# Substitutions in an antibody Fv modelled against centromere protein X

The starting design was an antibody Fv that found no reliable placement on its target, vertebrate centromere protein X. All structures and binding outcomes described here were computed, and none was measured.

Target sequence: MDQQWRANFKRATVGKLLAMHFKDEKTKVNADALKLMTSLLRLFVTEAAMRAGRQAESEAVDVVDVAHLEKVLPQLLLDF

Starting design: VH: DVQLVESGGGLVQPGGSRKLSCSASGFTFKDSQTHWVRQAPEKGLEWVAYISIDGDFKYYADTVKGRFTISRDDPKNTLFLQMTSLRSEDTAMYYCVRQVHLGGGEVSMFWGQGTTLTVSS VL: DIVMTQATSSVPVTPGESVSISCRSSKSEDELLQLLNLYWFLQRPGQSPQLLIYRGSNRSSGVPDRFSGSGSGTAFTLTISRLEAEDVGVYYCMQKRFGILTFGAGTKLELK

Structure prediction before any mutation:
């Protein structure tokens, strides 16, 4: 059930973002590399959201704001 | 020289409480993720608990959730595991584990020598 | 939840041979990241575990080049070439997912 409802990034969007930053127009991203990058983005966003939600809850507020993300992201990067 | 030394183990009756300590020297806990990992006699390694560098995030294995609390005292370079409602299944060698990022993507992990907890009548 | 499986519990070995130890993670949506999160440890008799390989294929400082890690998808292998008597002990794979560590059950190498 959880796996069916998990949001993910569109591979086409991630592919376009990657391709916009290659110097050589012939450079391409193979399917497995695209899957890897897409999975990495989802993993980081998911954990950031969970930690930011915990931060907001500890402050007794319903809304996750920029300040909550600013608090959790540096630690999240060290945890990877 | 990085050194991790666990203490506080010993014999405890079922239902009892015990607080384990892990003292660090040769570094500050700054920039270190820390964990407790245990190993029951003649068994494999089981992760128990984690505390973030700033102490704000704690994760626990399902087997200890609600009974164990991890904490840290950075001025004293000490990690703690407060255990309550102890069961015979909690009998194990308890290790303090520290992960350090060395730059360039390199990771190092340091383990203490362990302290033995025995939960028995 | 992630499960790490080391199907072989014990492998009898002879010094000088090459030995491979297998580890497999349960399938999940992030299985392509599994190699980046995979660690190998050796626990020699009477000692604490020691990190051998971090992030799938990188040797920890001081680990001899006869140890190598590899894998793809959810299947991972630690290979020991020219095995030495001091390499006996229990080998654990472990997946690190941020603050959560999940260990395999271990594979014991024993001299024949």
């Amino acid at each position: 059930m959880d796996q069916q409802w998990r949001a993910n990034f569109k591979r086409a969007t991630v592919g376009k973002l990657l391709a916009m930053h290659f110097k050589d127009e012939k450079t391409k991203v193979n399917a497995d590399a695209l899957k890897l990058m897409t999975s990495l983005l989802r993993l980081f966003v998911t954990e950031a959201a969970m930690r930011a939600g915990r931060q907001a809850e500890s402050e007794a507020v319903d809304v996750v704001d920029v300040a909550h993300l600013e608090k959790v992201l540096p630690q999240l990067l060290l945890d990877f | 020289d990085v050194q991790l030394v666990e203490s506080g183990g010993g014999l405890v009756q079922p239902g009892g409480s015990r607080k384990l300590s892990c003292s660090a020297s040769g570094f500050t806990f700054k920039d270190s993720q820390t964990h407790w990992v245990r190993q029951a006699p003649e068994k494999g390694l089981e992760w128990v608990a984690y505390i973030s560098i700033d102490g704000d995030f704690k994760y626990y294995a399902d087997t200890v959730k609600g009974r164990f609390t991890i904490s840290r005292d950075d001025p004293k370079n000490t990690l703690f595991l407060q255990m309550t409602s102890l069961r015979s299944e909690d009998t194990a060698m308890y290790y303090c584990v520290r992960q350090v990022h060395l730059g360039g993507g390199e990771v190092s992990m340091f383990w203490g020598q362990g302290t033995t907890l025995t939960v028995s009548s | 939840d992630i499960v790490m499986t080391q199907a072989t519990s014990s492998v009898p070995v002879t010094p000088g041979e090459s030995v491979s130890i297998s580890c497999r993670s349960s399938k999940s949506e992030d299985e392509l990241l599994q190699l980046l999160n995979l660690y190998w440890f050796l626990q020699r008799p009477g000692q604490s575990p020691q990190l051998l390989i971090y992030r799938g294929s990188n040797r920890s400082s001081g680990v001899p080049d006869r140890f190598s890690g590899s894998g793809s998808g959810t299947a991972f292998t630690l290979t020991i070439s020219r095995l030495e008597a001091e390499d006996v002990g229990v080998y654990y794979c472990m997946q690190k997912r941020f603050g959560i560590l999940t260990f395999g059950a271990g594979t014991k190498l024993e001299l024949k």

Numbering is sequential along each chain. Binder residues are marked VH or VL, and their contact partners belong to the target. Each mutant was made from, and compared with, the best design so far (the incumbent).

## Mutant 1

With phenylalanine in place of VH Tyr50 and asparagine in place of VL Asp30, recognition was predicted to deteriorate. Neither design docked reliably, so contacts offered no explanation.

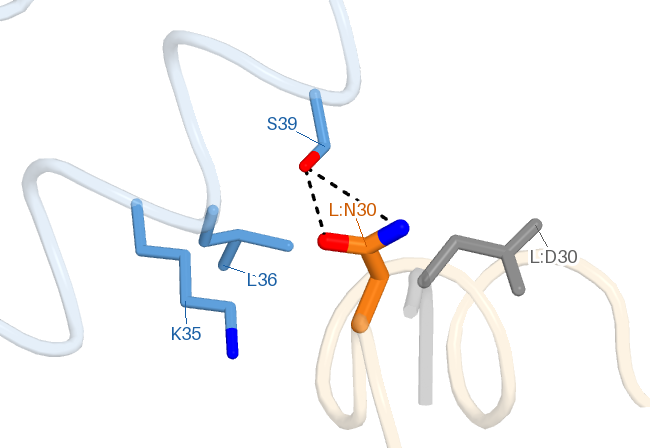
Asparagine (orange) in place of VL Asp30 (gray) near target Lys35, Leu36 and Ser39 (blue), with the old binder overlaid on the new pose. In every panel, a dashed line is a polar contact in that particular model; the description keeps to bonds found in a majority of the models.

## Mutant 2

Arginine in place of VH Gln33 and glutamate in place of VL Leu32: likely on par with the incumbent. Placement remained uncertain, and the starting design was retained.

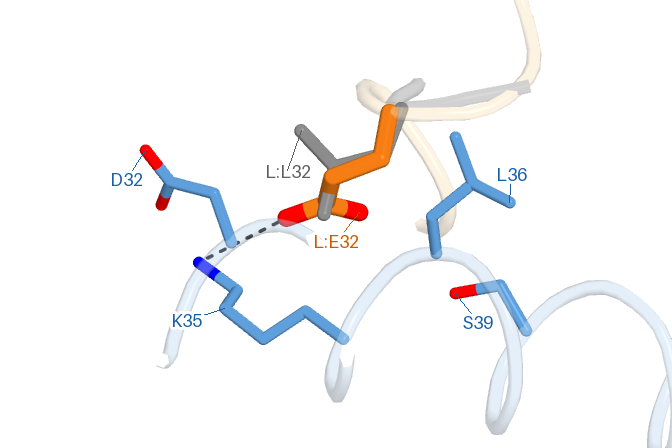
Glutamate in place of VL Leu32, near target Asp32, Lys35 and Leu36.

## Mutant 3

Engineering leucine in place of VH Tyr50 and isoleucine in place of VH Asp56 gave a predicted looser partner. Again there was no dependable interface to interpret.

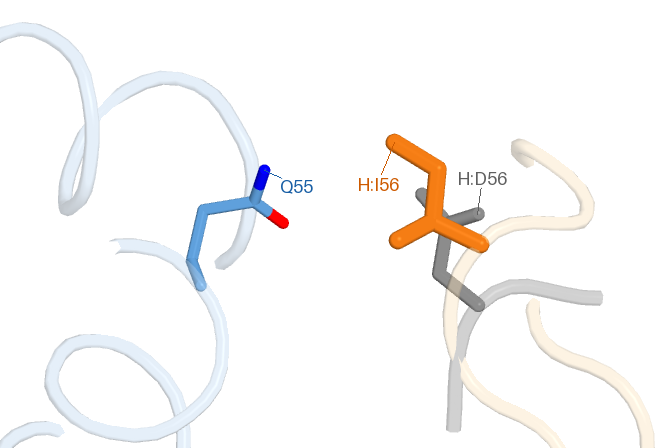
Isoleucine in place of VH Asp56, near target Gln55.

## Mutant 4

With leucine in place of VL Asn37 and alanine in place of VL Gly99, recognition was predicted to improve greatly, making this the incumbent. A defined pose emerged, in which VL Leu37 of CDR-L1 rested against the target's terminal Phe80, while VL Ala99 of CDR-L3 grazed Arg51 and Asp79. Leucine plausibly suited an aromatic neighbor better than a polar amide did, and alanine may have stiffened its loop, but neither was tested alone.

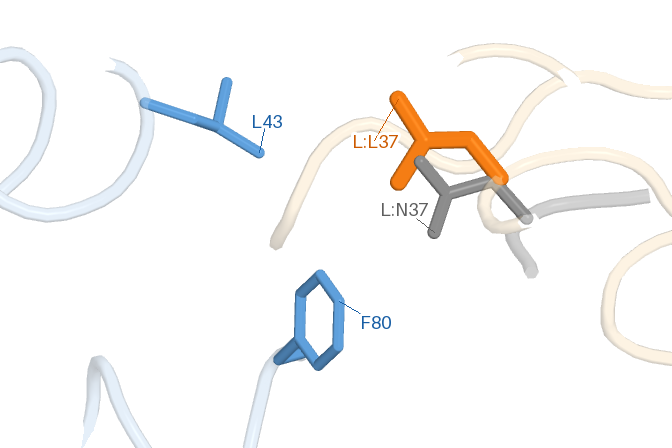
Leucine in place of VL Asn37, near target Leu43 and Phe80.

## Mutant 5

Asparagine in place of VH Ile53 and leucine in place of VH His101: likely comparable to the incumbent, which stayed. Packing on Leu78 faded at VH position 53, and VH Leu101 could not replace the histidine's hydrogen bond to the Leu78 backbone. Bonds from VH Tyr59 to Arg54 and VH Gln99 to Leu78 also disappeared, perhaps offset by a new one from VH Tyr50 to Gln75.

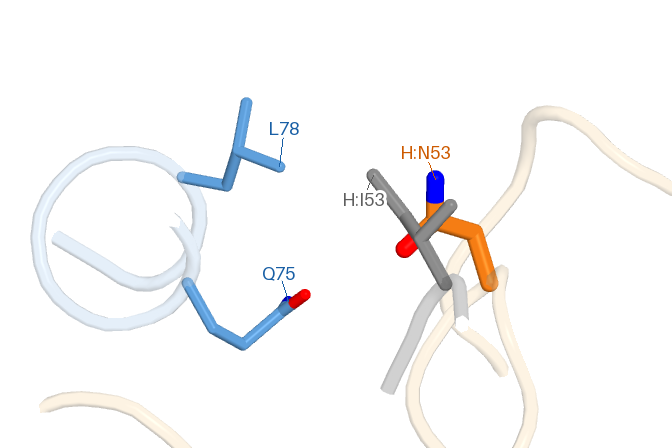
Asparagine in place of VH Ile53, near target Gln75 and Leu78.

## Mutant 6

Introducing asparagine in place of VL Asp30 and valine in place of VL Arg97 was expected to make a looser partner. Where aspartate had made no lasting contact, VL Asn30 hydrogen-bonded to Ser39 and the Lys35 backbone, and VL Glu29 gained a salt bridge to Arg42. Valine, like arginine, only brushed Leu43. These contacts did not account for the decline.

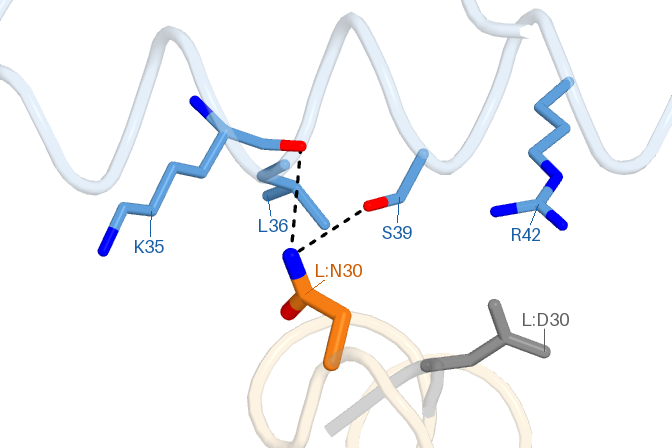
Asparagine in place of VL Asp30, near target Lys35, Ser39 and Arg42.

## Mutant 7

With methionine in place of VL Leu33 and valine in place of VL Arg55, predicted recognition deteriorated sharply. The leucine had lain against Ser39, Leu40 and Leu43, and the arginine had both packed against Phe80 and hydrogen-bonded to its backbone. The mutant no longer docked reliably, possibly because two anchors were disturbed together.

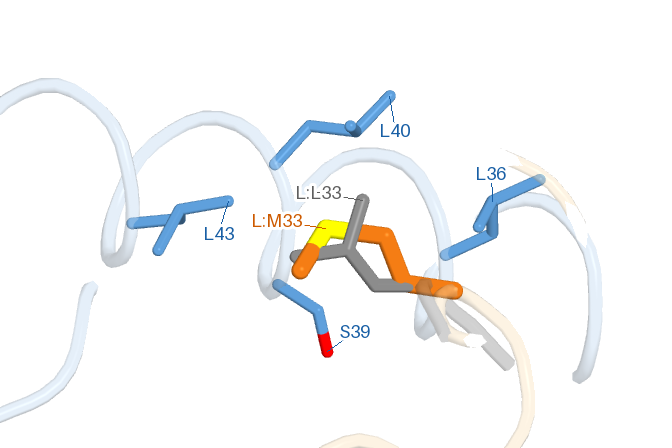
Methionine in place of VL Leu33, near target Ser39, Leu40 and Leu43.

## Mutant 8

Threonine in place of VH Ser52 and isoleucine in place of VL Glu29: likely a far poorer binder. The serine had sat against Gln75, and the glutamate had lightly touched Arg42. The defined pose was lost, a larger effect than these modest contacts could explain.

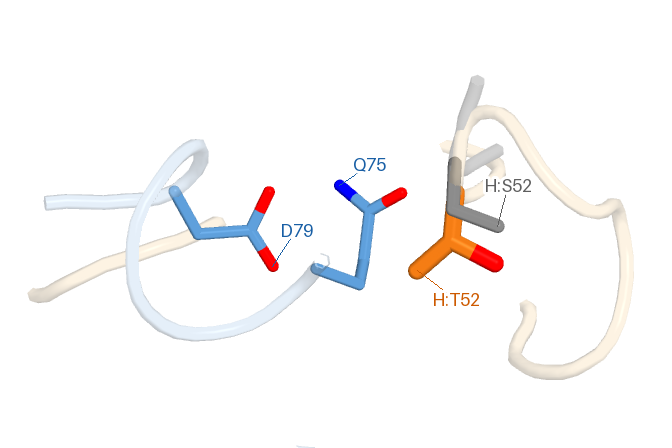
Threonine in place of VH Ser52, near target Gln75 and Asp79.

## Mutant 9

Engineering serine in place of VH Ile53 and tyrosine in place of VL Glu29 left predicted binding essentially unchanged, and neither was kept. Serine traded packing on Leu78 for a hydrogen bond to Gln75, against which VH Asp54 now settled. Tyrosine gave up the glutamate's faint contact with Arg42. The exchanges apparently balanced.

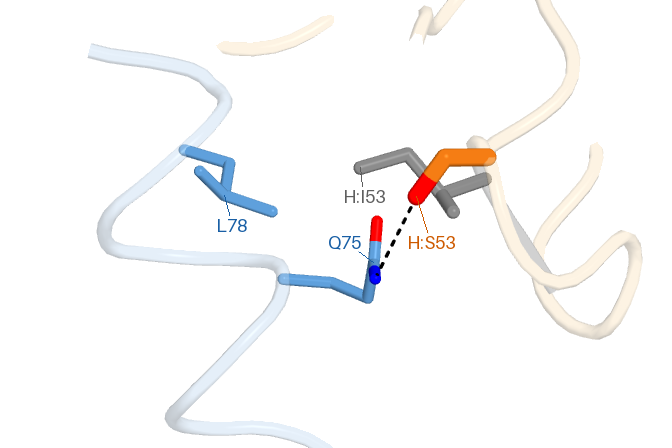
Serine in place of VH Ile53, near target Gln75 and Leu78.

## Mutant 10

With threonine in place of VH Ser52 and lysine in place of VL Leu32, recognition was predicted to deteriorate. Threonine still met Gln75, while lysine kept the packing on target Asp32 and Leu36, reached Lys35 and formed a salt bridge to Asp32. VL Glu29 and VL Asp30 also paired with Arg42. However, VH Gln33 lost its bond to Asp79, VH Tyr59 its bond to Arg54, and VH Phe57 its packing on Gln75, suggesting that VH losses outweighed VL gains.

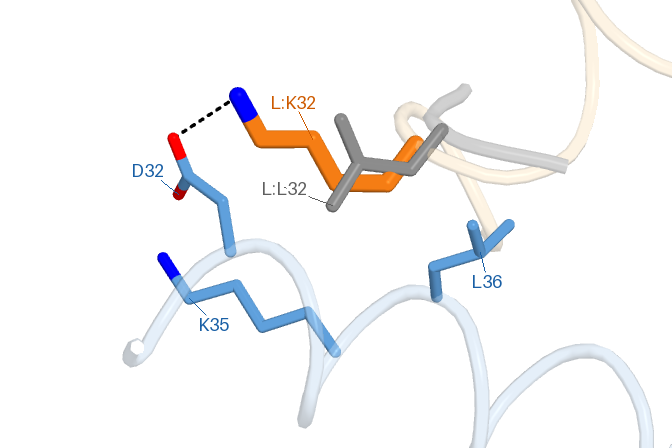
Lysine in place of VL Leu32, near target Asp32, Lys35 and Leu36.

## Mutant 11

Valine in place of VL Arg97 and arginine in place of VL Ile100: likely a better binder, and both were carried forward. Isoleucine had made no stable contact, whereas VL Arg100 formed a salt bridge with Glu47. VL position 97 still only skimmed Leu43. VL Asp30 gained bonds to Ser39 and Arg42, while VH Tyr59 lost its bond to Arg54. Together the substitutions moved a positive charge along CDR-L3 to within reach of a carboxylate, which may explain the gain.

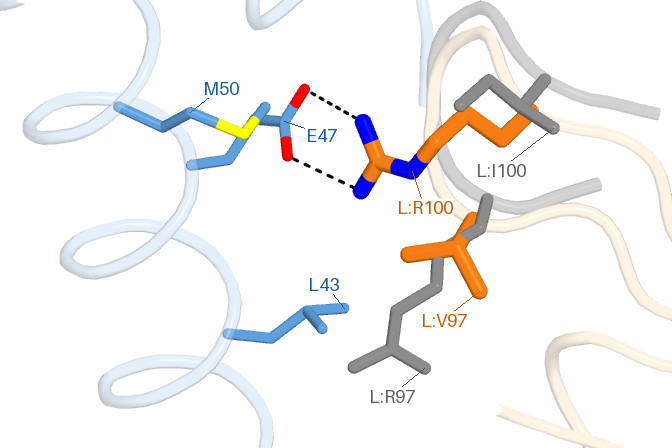
Arginine in place of VL Ile100 and valine in place of VL Arg97, near target Leu43, Glu47 and Met50.

## Mutant 12

Introducing isoleucine in place of VH Ser52 and aspartate in place of VL Leu36 was expected to make a much looser partner. The serine had grazed Gln75 and the leucine had packed against Leu40, but the mutant had no reliable placement. A charge beside that hydrophobic surface was probably costly, although added bulk in CDR-H2 may have contributed.

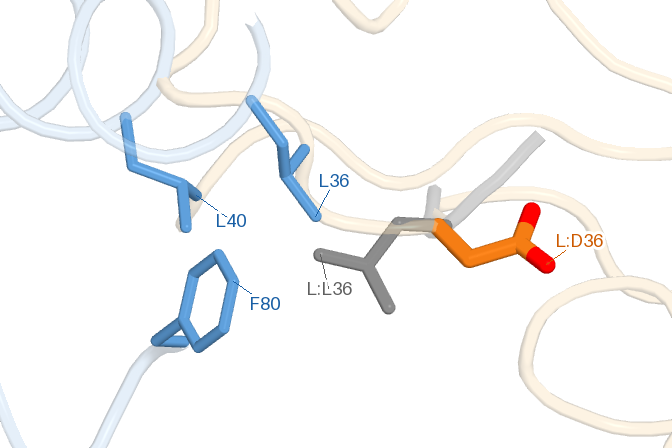
Aspartate in place of VL Leu36, overlaid on the earlier pose, near target Leu36, Leu40 and Phe80.

## Mutant 13

With arginine in place of VH Gln33 and phenylalanine in place of VH Asp54, predicted recognition deteriorated. Arginine kept the bond to the Leu78 backbone, added packing there, and turned the hydrogen bond with Asp79 into a salt bridge. Phenylalanine, like aspartate, scarcely reached Gln75. VL Leu36 came away from Leu40, but the contacts gave no clear cause.

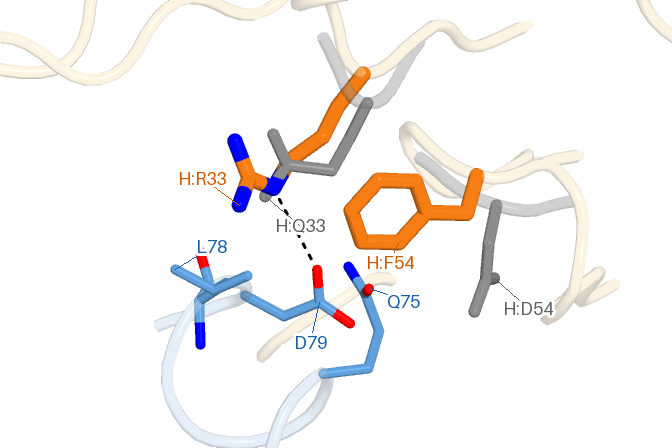
Arginine in place of VH Gln33 and phenylalanine in place of VH Asp54, near target Gln75, Leu78 and Asp79.

## Mutant 14

Asparagine in place of VH Ile53 and glutamate in place of VH Asp54: likely a better binder, which became the incumbent. Asparagine replaced glancing contacts at Gln75 and Leu78 with a hydrogen bond to Gln75, while glutamate lost the aspartate's slight touch there. VL Leu37 gained packing on Leu43 as VL Leu36 left Leu40. The paired amides may have helped, but mutant 5 had the same asparagine and mutant 9 a similar bond without net benefit, so context appeared to matter.

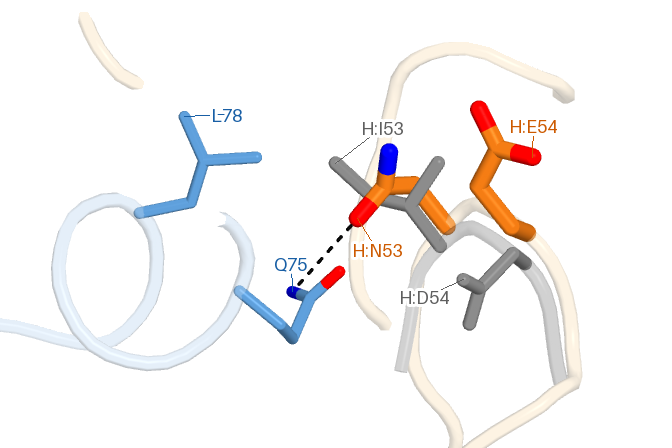
Asparagine in place of VH Ile53 and glutamate in place of VH Asp54, near target Gln75 and Leu78.

## Mutant 15

Engineering tyrosine in place of VL Leu36 and isoleucine in place of VL Arg55 was predicted to give a much looser partner. Both original residues had held Phe80. Tyrosine instead met target Leu36, isoleucine made no lasting contact, and VL Leu37 lost its packing on Leu43 and Phe80. Dismantling the cradle around Phe80 was the probable cause.

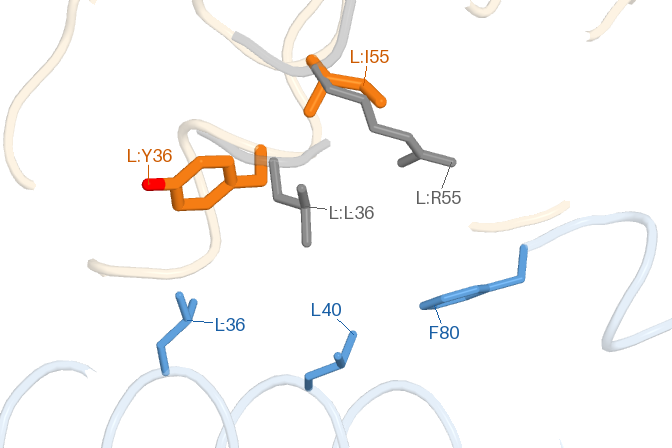
Tyrosine in place of VL Leu36 and isoleucine in place of VL Arg55, near target Leu36, Leu40 and Phe80.

## Mutant 16

With tyrosine in place of both VL Leu37 and VL Arg100, predicted recognition deteriorated severely. VL Tyr37 kept Leu43 but lost Phe80, and VL Tyr100 exchanged the Glu47 salt bridge for packing there and hydrogen bonds to Glu47 and Arg54. VL Arg55 also stopped packing on Phe80, and the VH Lys58 backbone released Arg54. The new bonds apparently could not repay the lost charge pair and packing.

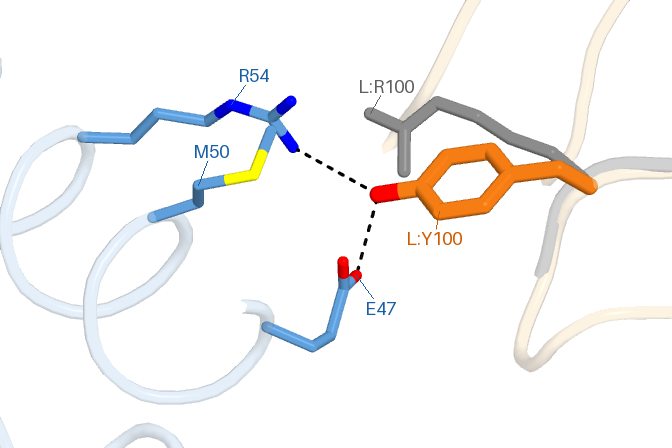
Tyrosine in place of VL Arg100, near target Glu47, Met50 and Arg54.

## Mutant 17

Arginine in place of VH Ser52 and glutamine in place of VH Phe57: likely a far poorer binder. Arginine kept the packing on Gln75 and added a hydrogen bond, but glutamine only brushed Gln55 and Lys71, whereas the ring had covered Lys71, Val72 and Gln75. VH Gln33 lost its bonds to Leu78 and Asp79, and VH Asn53 its bond to Gln75. Both crowding and lost aromatic surface may have contributed.

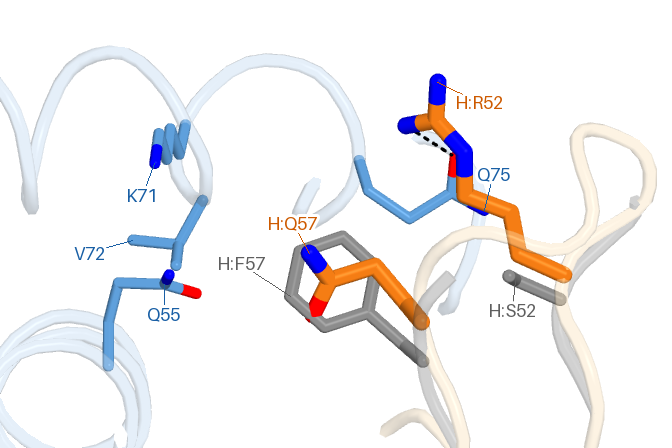
Glutamine in place of VH Phe57 and arginine in place of VH Ser52, near target Gln55, Lys71, Val72 and Gln75.

## The resulting design

Mutant 14 was the best overall, combining VH Asn53 and Glu54 with VL Leu37, Val97, Ala99 and Arg100. It was predicted to bind far better than the starting design, although its interface was modelled with only moderate confidence.

Final design: VH: DVQLVESGGGLVQPGGSRKLSCSASGFTFKDSQTHWVRQAPEKGLEWVAYISNEGDFKYYADTVKGRFTISRDDPKNTLFLQMTSLRSEDTAMYYCVRQVHLGGGEVSMFWGQGTTLTVSS VL: DIVMTQATSSVPVTPGESVSISCRSSKSEDELLQLLLLYWFLQRPGQSPQLLIYRGSNRSSGVPDRFSGSGSGTAFTLTISRLEAEDVGVYYCMQKVFARLTFGAGTKLELK

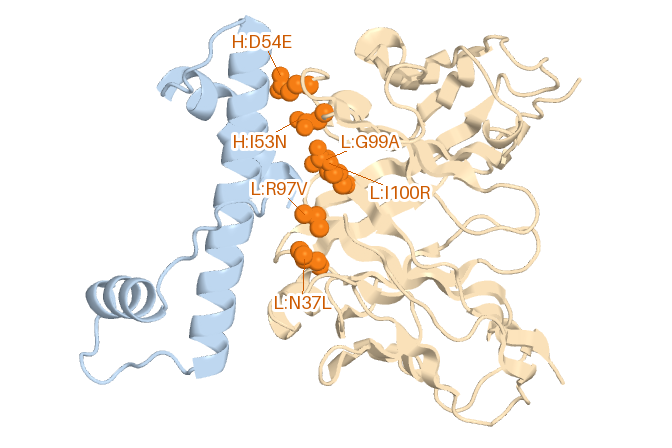
The final complex, with the target pale blue, the binder pale orange and the substituted side chains as orange spheres.

On this largely helical site, the predictions favored hydrophobic cover from VL: leucines at 32 and 33 along the target's Asp32–Leu43 stretch, leucines at 36 and 37 against Phe80, and VL Phe98 across Leu43, Phe44, Leu76 and Phe80. VL Arg55 and VL Lys96 donated hydrogen bonds to the target's C-terminal backbone. Complementary charges lay alongside, pairing VL Arg100 with Glu47, VL Glu29 with Arg42, and VL Asp30 with Lys35.

In VH, they favored hydrogen-bonding side chains at 33, 50, 53 and 101 facing Gln75, Leu78 and Asp79, with a small serine at 52. Aromatic rings at VH 57 and 59 covered Lys71–Gln75 and Arg51–Arg54, respectively, and VH Asp56 paired with Lys71.

The predictions disfavored mutants that put aspartate or tyrosine in place of the leucines around Phe80, shortened VL Arg55, enlarged VH Ser52 or removed the VH Phe57 ring. Because substitutions came in pairs, these preferences remain inferences. An added salt bridge or hydrogen bond did not guarantee a predicted gain, particularly when established contacts were lost.